# Minibinder substitutions against cytidine deaminase

Target, cytidine deaminase: MDKRELMIVAEKAKEMAYAPYSNFKVGAALLAKDGVVFTGCNVENASYGATCCAERVAIFKAVSDGYKDFEAIAISGGKKFTYPCGICRQVLVEFNPDMRVIIGESNGELKEYKASELLPEFFGPKELK

Starting minibinder: GEHVIYRATLDGVRYLVFAEVDEDGNVYPYDVYSLTKDEDVSVSEVEGIDYKKNATRYRLVKV

The two are predicted to dock like this:
């Protein structure tokens, strides 16, 4: 599945978002190894610290279903590029520092990063030995 | 039924087909995106697709 196709899946996933406070819906599509795709959307909370981003919803569903090897994630937000927040960047690098992170604009333009490029010098599993 | 995504081609048009597949392997599309037109299209546009021959399959986990 290429980055344009994965972004289309992410865009469709945002329709289920619970975003009554920001009105900013985000969808995510997570490509695991073996061609399995997990979707997520943001779930806001009145206590903003309890809000769960689309990326984390997709990853936590996948891990709960026994999948831990992730190749790429596409994130669909508003009209402009929607970058993962710092917490979500830390979650991405936990599973794969080389994970492809795909972001897009409403004009169809896509950008692609490694997860480690979004969080340089990240704290990872090797630091807990 | 299992949920799947097919990347498929019919008559030179490329599609992303969201479908449910039953235990007998029958494919039931419910959402179709034309990669060629860059827009959502009717499921009727993909009625002629041979999913064994002209499609790449990805398993979709929505829950």
């Amino acid at each position: 599945m290429d980055k344009r196709e994965l972004m289309i899946v992410a865009e469709k996933a945002k329709e289920m978002a619970y975003a009554p406070y920001s009105n900013f819906k985000v969808g995510a599509a997570l490509l695991a190894k073996d061609g399995v795709v997990f979707t997520g959307c943001n779930v806001e909370n009145a206590s903003y610290g309890a809000t769960c981003c689309a990326e984390r919803v997709a990853i936590f569903k996948a891990v709960s279903d026994g999948y831990k090897d992730f190749e790429a994630i596409a994130i669909s937000g508003g009209k402009k590029f929607t970058y993962p927040c710092g917490i979500c960047r830390q979650v991405l690098v936990e599973f794969n520092p080389d994970m492809r992170v795909i972001i897009g604009e409403s004009n169809g333009e896509l950008k692609e990063y490694k997860a480690s490029e979004l969080l340089p010098e990240f704290f990872g599993p090797k630091e807990l030995k | 039924g299992e949920h799947v995504i097919y990347r498929a081609t019919l008559d030179g048009v490329r599609y992303l087909v969201f479908a449910e597949v039953d235990e007998d392997g029958n494919v039931y599309p419910y959402d179709v995106y034309s990669l060629t037109k860059d827009e959502d299209v009717s499921v009727s546009e993909v009625e002629g697709i041979d999913y064994k021959k002209n499609a790449t399959r990805y398993r979709l986990v929505k829950v």

All structures and binding effects described here are predicted by computation, not measured experimentally.

## V to M at position 61

Changing binder loop residue V61 to M is computed to be favorable relative to the starting design. Both residues make a backbone hydrogen bond with target V37 and rest against target F38, but the longer, flexible methionine also reaches target V36. That extra hydrophobic contact may outweigh the hydrogen bonds lost by binder R59 and K62. This mutant becomes the reference, the best design so far.

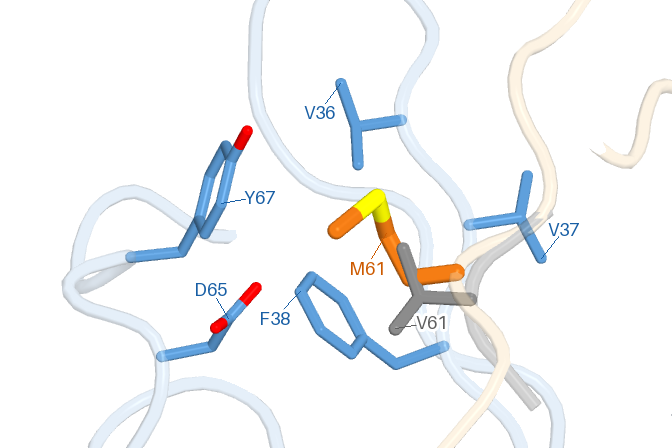
V to M at position 61 near target V36, V37 and F38, with the old side chain gray, the new one orange and target residues blue. Dashes in these pictures mark polar contacts in a single prediction; some don't hold up in repeat predictions, and the text doesn't count them.

## M to I at position 61

Isoleucine at the same position ranks worse, so M61 stays. I61 keeps the contacts with target V36, V37 and F38 and even adds a backbone hydrogen bond to target T39, while binder V63 loses touch with target K61. The contacts give no clear explanation, though β-branched valine and isoleucine may both fit less well than methionine.

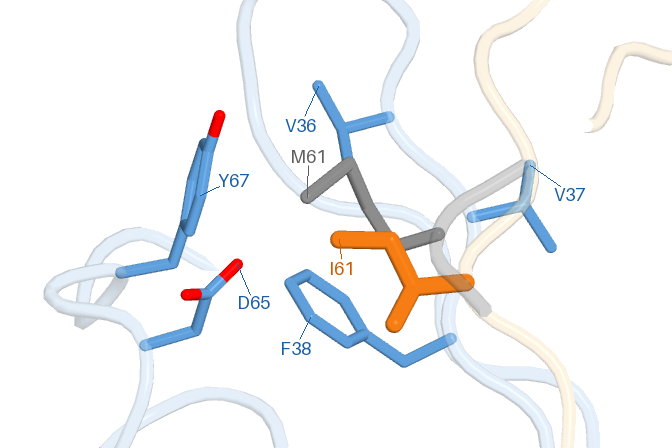
M to I at position 61, beside target V36, V37 and F38.

## R to P at position 57 and V to N at position 63

Together, these substitutions are predicted to be advantageous, and both enter the reference. Position 57, in the binder's fifth strand, has no lasting target contact with either residue. At the C terminus, V63 lies against target K61, whereas N63 only grazes it. These contacts do not explain the gain, and neither substitution can be credited alone.

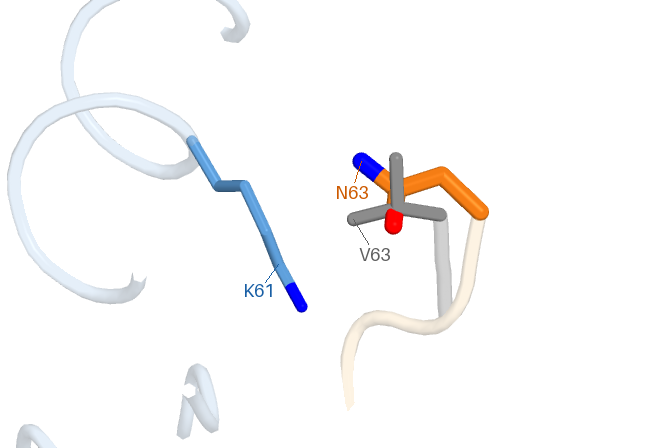
V to N at position 63, next to target K61.

## L to E at position 35

Glutamate in place of binder loop residue L35 is computed to be unfavorable and is dropped. Leucine sits against target R4 and E5, with a backbone hydrogen bond to R4. E35 loses the R4 contacts and brings a negative charge close to target D2 and E5, where repulsion is a likely cost.

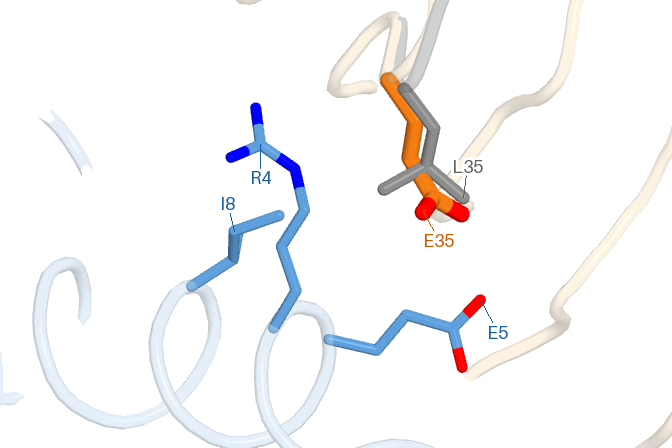
L to E at position 35, with target R4, E5 and I8.

## D to F at position 38 and R to A at position 59

This double mutant ranks far worse and is set aside. In the binder's fourth strand, F38 cannot replace the salt bridge from D38 to target R4. In the fifth, R59 pairs backbone to backbone with target G35 and V37, which A59 hardly contacts. The binder shifts on the target, and its I5 and R7 lose packing against target V9 and E5. Disrupted strand pairing may contribute, but the two substitutions cannot be separated.

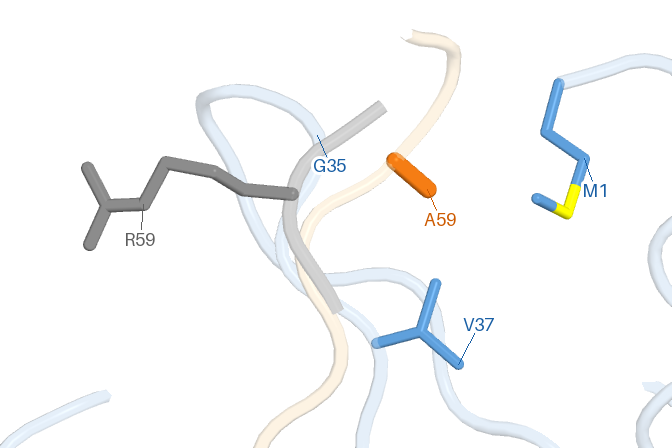
R to A at position 59 near target M1, G35 and V37, with the old binder overlaid on the new pose.

## R to S at position 7

Serine at position 7, in the binder's first strand, ranks better and joins the reference. R7 lies along target E5 and forms a salt bridge with it, while S7 makes a hydrogen bond instead. Binder R14 gains a salt bridge to target D2, and binder L35 trades contact with target E5 for I8. A small polar side chain may let its neighbors settle more comfortably around the target helix.

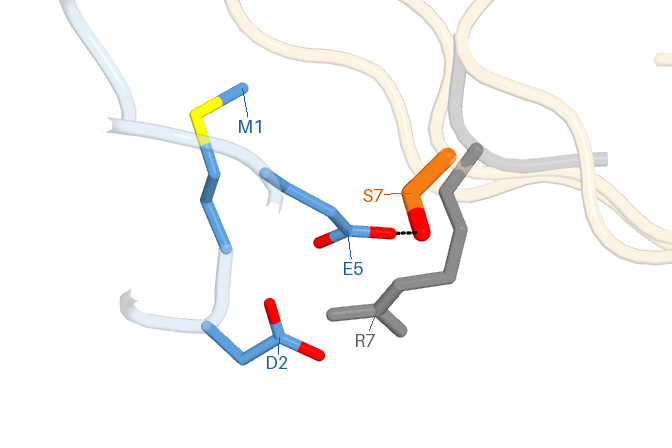
R to S at position 7, with target M1, D2 and E5.

## F to L at position 18 and D to A at position 31

The pair is predicted to be damaging, and the reference stands. F18, in the binder's second strand, covers target V9 and K12, but the smaller L18 only brushes K12. In the third strand, A31 gives up the salt bridge from D31 to that same lysine. Either loss could account for the result.

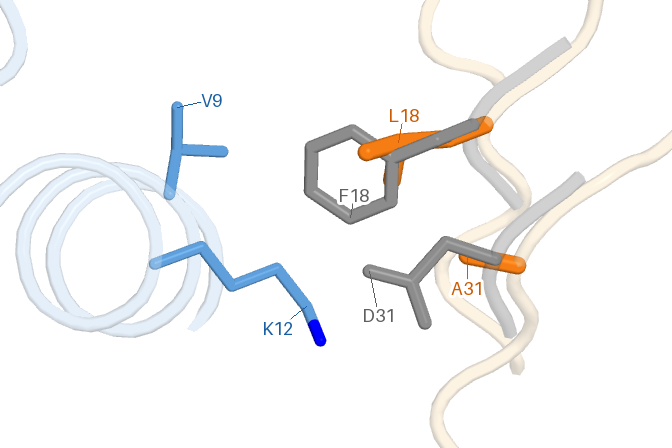
F to L at position 18 and D to A at position 31, facing target V9 and K12.

## Y to W at position 33

Tryptophan in place of Y33, in the binder's third strand, is predicted to be tolerated, with no clear gain, so tyrosine remains. Both rings rest on target I8, and the larger one finds no additional partner.

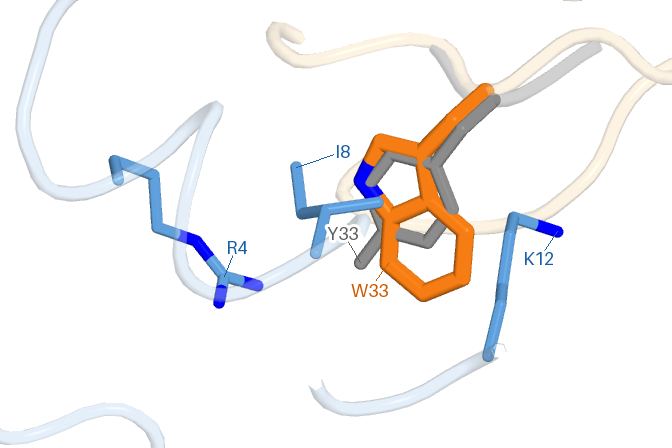
Y to W at position 33, with target R4, I8 and K12.

## L to M at position 16

With methionine replacing L16 in the binder's second strand, the mutant ranks about the same and is not adopted. Both side chains lie against target E5 and I8, suggesting that either medium-sized hydrophobic residue suits this spot.

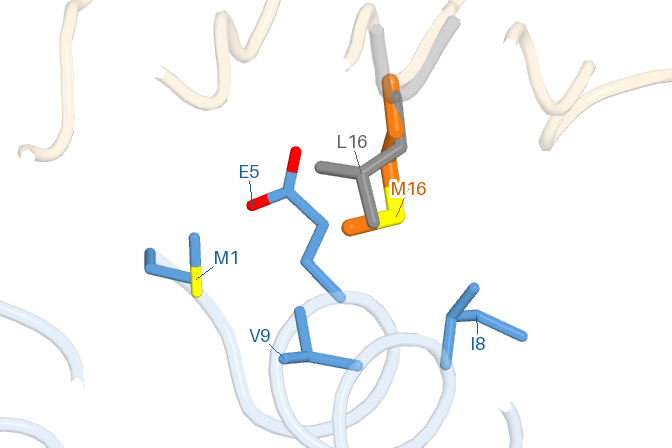
L to M at position 16, with target M1, E5, I8 and V9.

## R to K at position 14

Lysine at position 14, also in the second strand, is computed to be neutral, and R14 is kept. Arginine forms salt bridges with target D2 and E5 but sits near the positive target R4. K14 has no persistent target contact, so the lost attraction and relieved repulsion may roughly cancel.

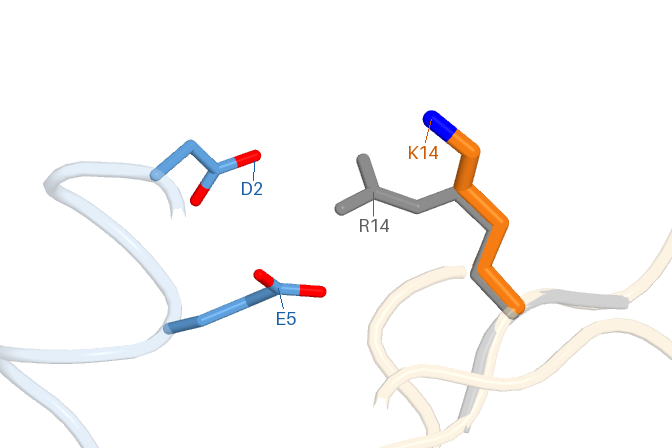
R to K at position 14, near target D2 and E5.

## F to D at position 18

Aspartate in place of binder F18 ranks worse and is discarded. Although its charge could complement target K12, D18 scarcely reaches that residue and loses the contact with target V9. The position appears to need a broad nonpolar surface to cover the valine and the lysine's hydrocarbon stem.

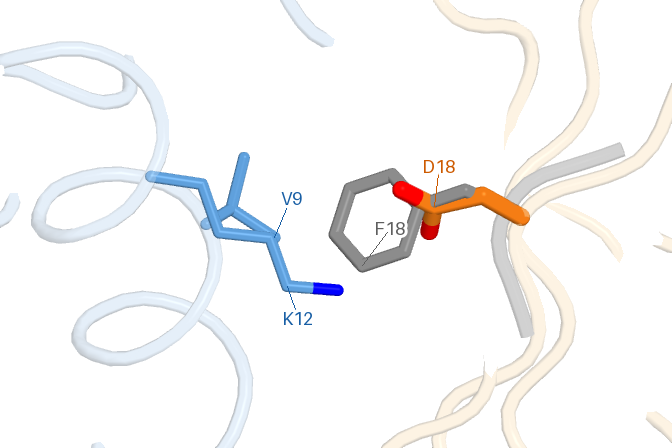
F to D at position 18, facing target V9 and K12.

## I to F at position 5 and Y to V at position 58

This combination is computed to be strongly unfavorable, leaving the reference unchanged. In the binder's first strand, F5 keeps the contacts of I5 with target M1 and V9 and adds V37. In the fifth, V58 touches target M1 and V37, but lacks tyrosine's hydrogen bond to the M1 backbone and its packing against L31 and G35. Binder R59 also loses its backbone bond to target G35, so the strand pairing may be loosened.

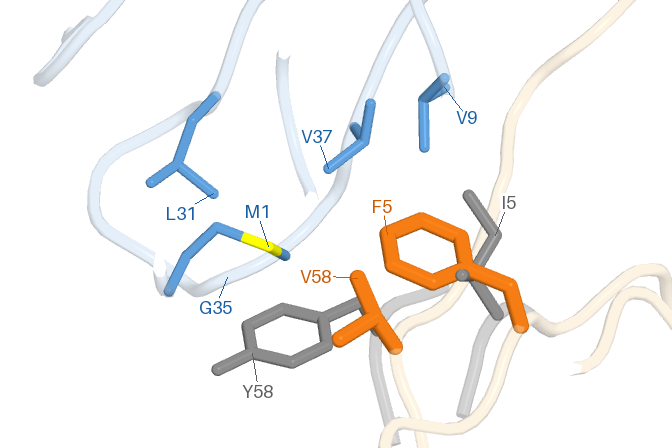
I to F at position 5 and Y to V at position 58, with target M1, V9, L31, G35 and V37.

## S to K at position 7 and D to Q at position 38

These two substitutions rank worse together and are not retained. Binder K7 restores a salt bridge to target E5, while Q38 loses the one to target R4. Binder R14 also loses its bridges to target D2 and E5. A long positive residue at position 7 may compete with R14, but its effect is not isolated here.

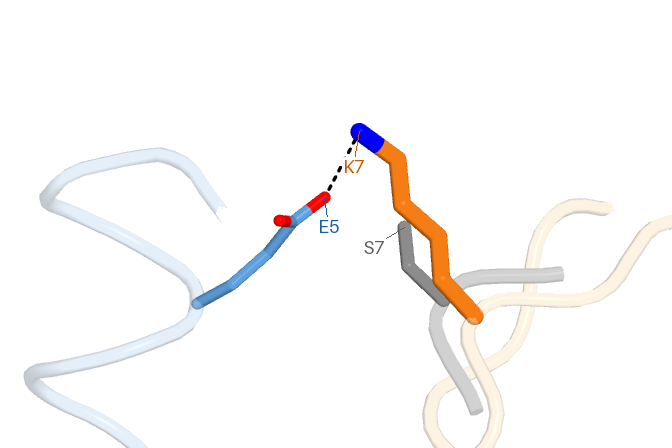
S to K at position 7, beside target E5.

## V to E at position 43

Swapping binder loop residue V43 for E leaves the ranking essentially unchanged, and valine stays. Neither residue makes a sustained target contact, which probably explains why the added charge matters little.

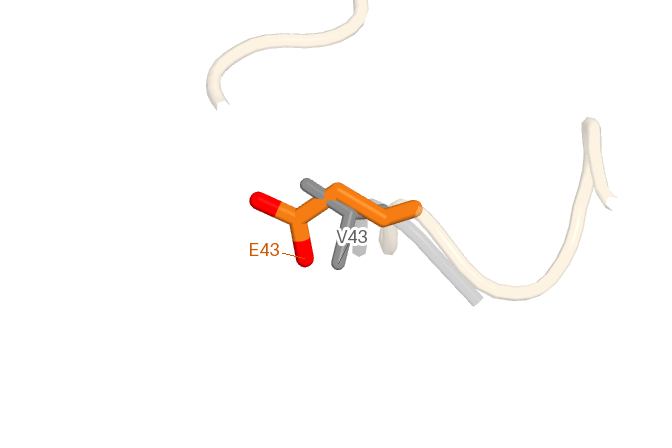
V to E at position 43, with no target residue close enough to be shown.

## D to E at position 38

Lengthening binder D38 to E is predicted to be tolerated, though no better, so the reference keeps aspartate. The salt bridge to target R4 disappears, while binder R59 regains a hydrogen bond to target Y67. The bridge may be dispensable, or the new bond may offset its loss.

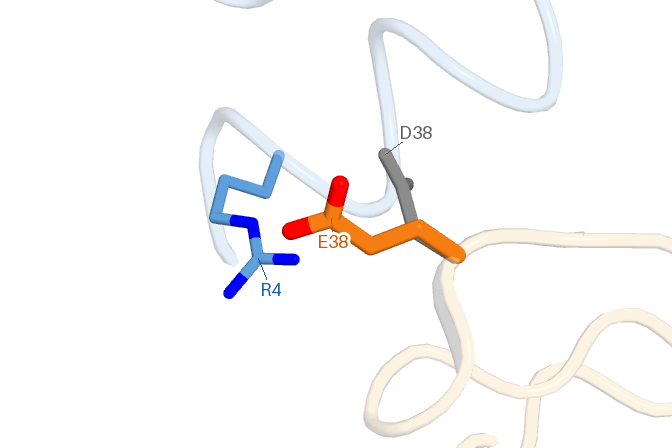
D to E at position 38, near target R4.

## Y to V at position 58

On its own, valine in place of binder Y58 is predicted to be damaging and is not carried forward. V58 contacts target M1, V36 and V37, but again loses L31, G35 and the hydrogen bond to the M1 backbone. Tyrosine's reach and hydroxyl both seem useful. The larger drop in the earlier double mutant suggests that F5 adds a penalty, at least alongside V58.

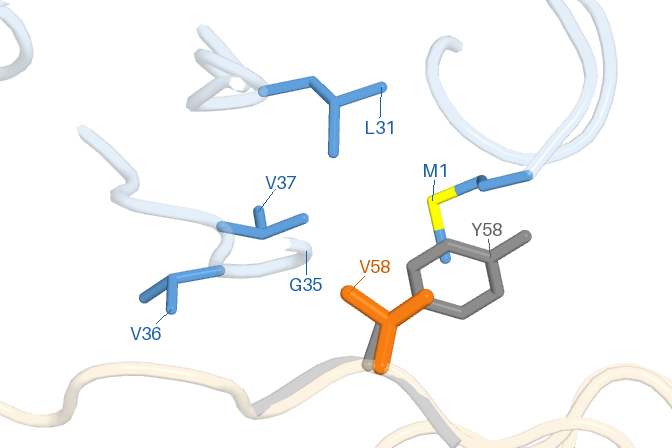
Y to V at position 58, with target M1, L31, G35, V36 and V37.

## Final design

The best design ranks far better than the start and has a confidently predicted interface. It carries R to S at position 7, R to P at 57, V to M at 61 and V to N at 63.

Final minibinder: GEHVIYSATLDGVRYLVFAEVDEDGNVYPYDVYSLTKDEDVSVSEVEGIDYKKNATPYRLMKN

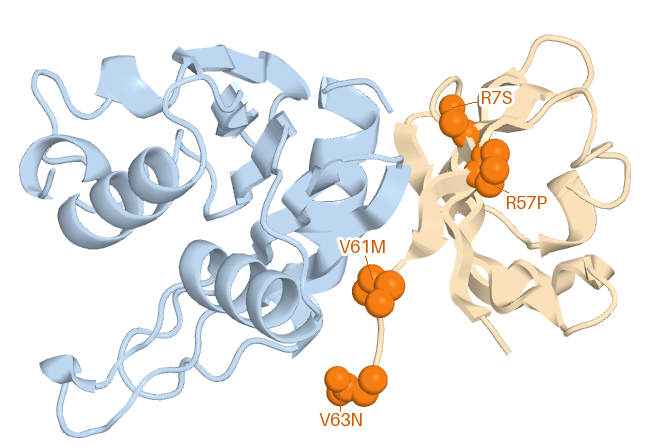
The final complex, with the target pale blue, the binder pale orange and side chains that differ from the start as orange spheres.

## What the predictions favor

The predictions favor a binder that pairs with the target strand at G35 and V37, through the backbone of binder positions 59 and 61. Along this stretch, tyrosine is preferred at 58, L60 rests on target V37, and methionine suits 61 better than valine or isoleucine.

Against the target's N-terminal helix, the favored binder surface is largely hydrophobic: I5 on target M1 and V9, phenylalanine at 18 on V9 and K12, and leucine or methionine at 16 and tyrosine or tryptophan at 33 on I8. Serine is preferred to arginine at position 7, facing target E5. Salt bridges border this patch, including those from binder D31 and D40 to target K12, but those from positions 14 and 38 can each be lost at little predicted cost.

The computed results argue against an acidic residue at binder position 35, shrinking the aromatic residues at 18 or 58, and changes that disturb the strand pairing.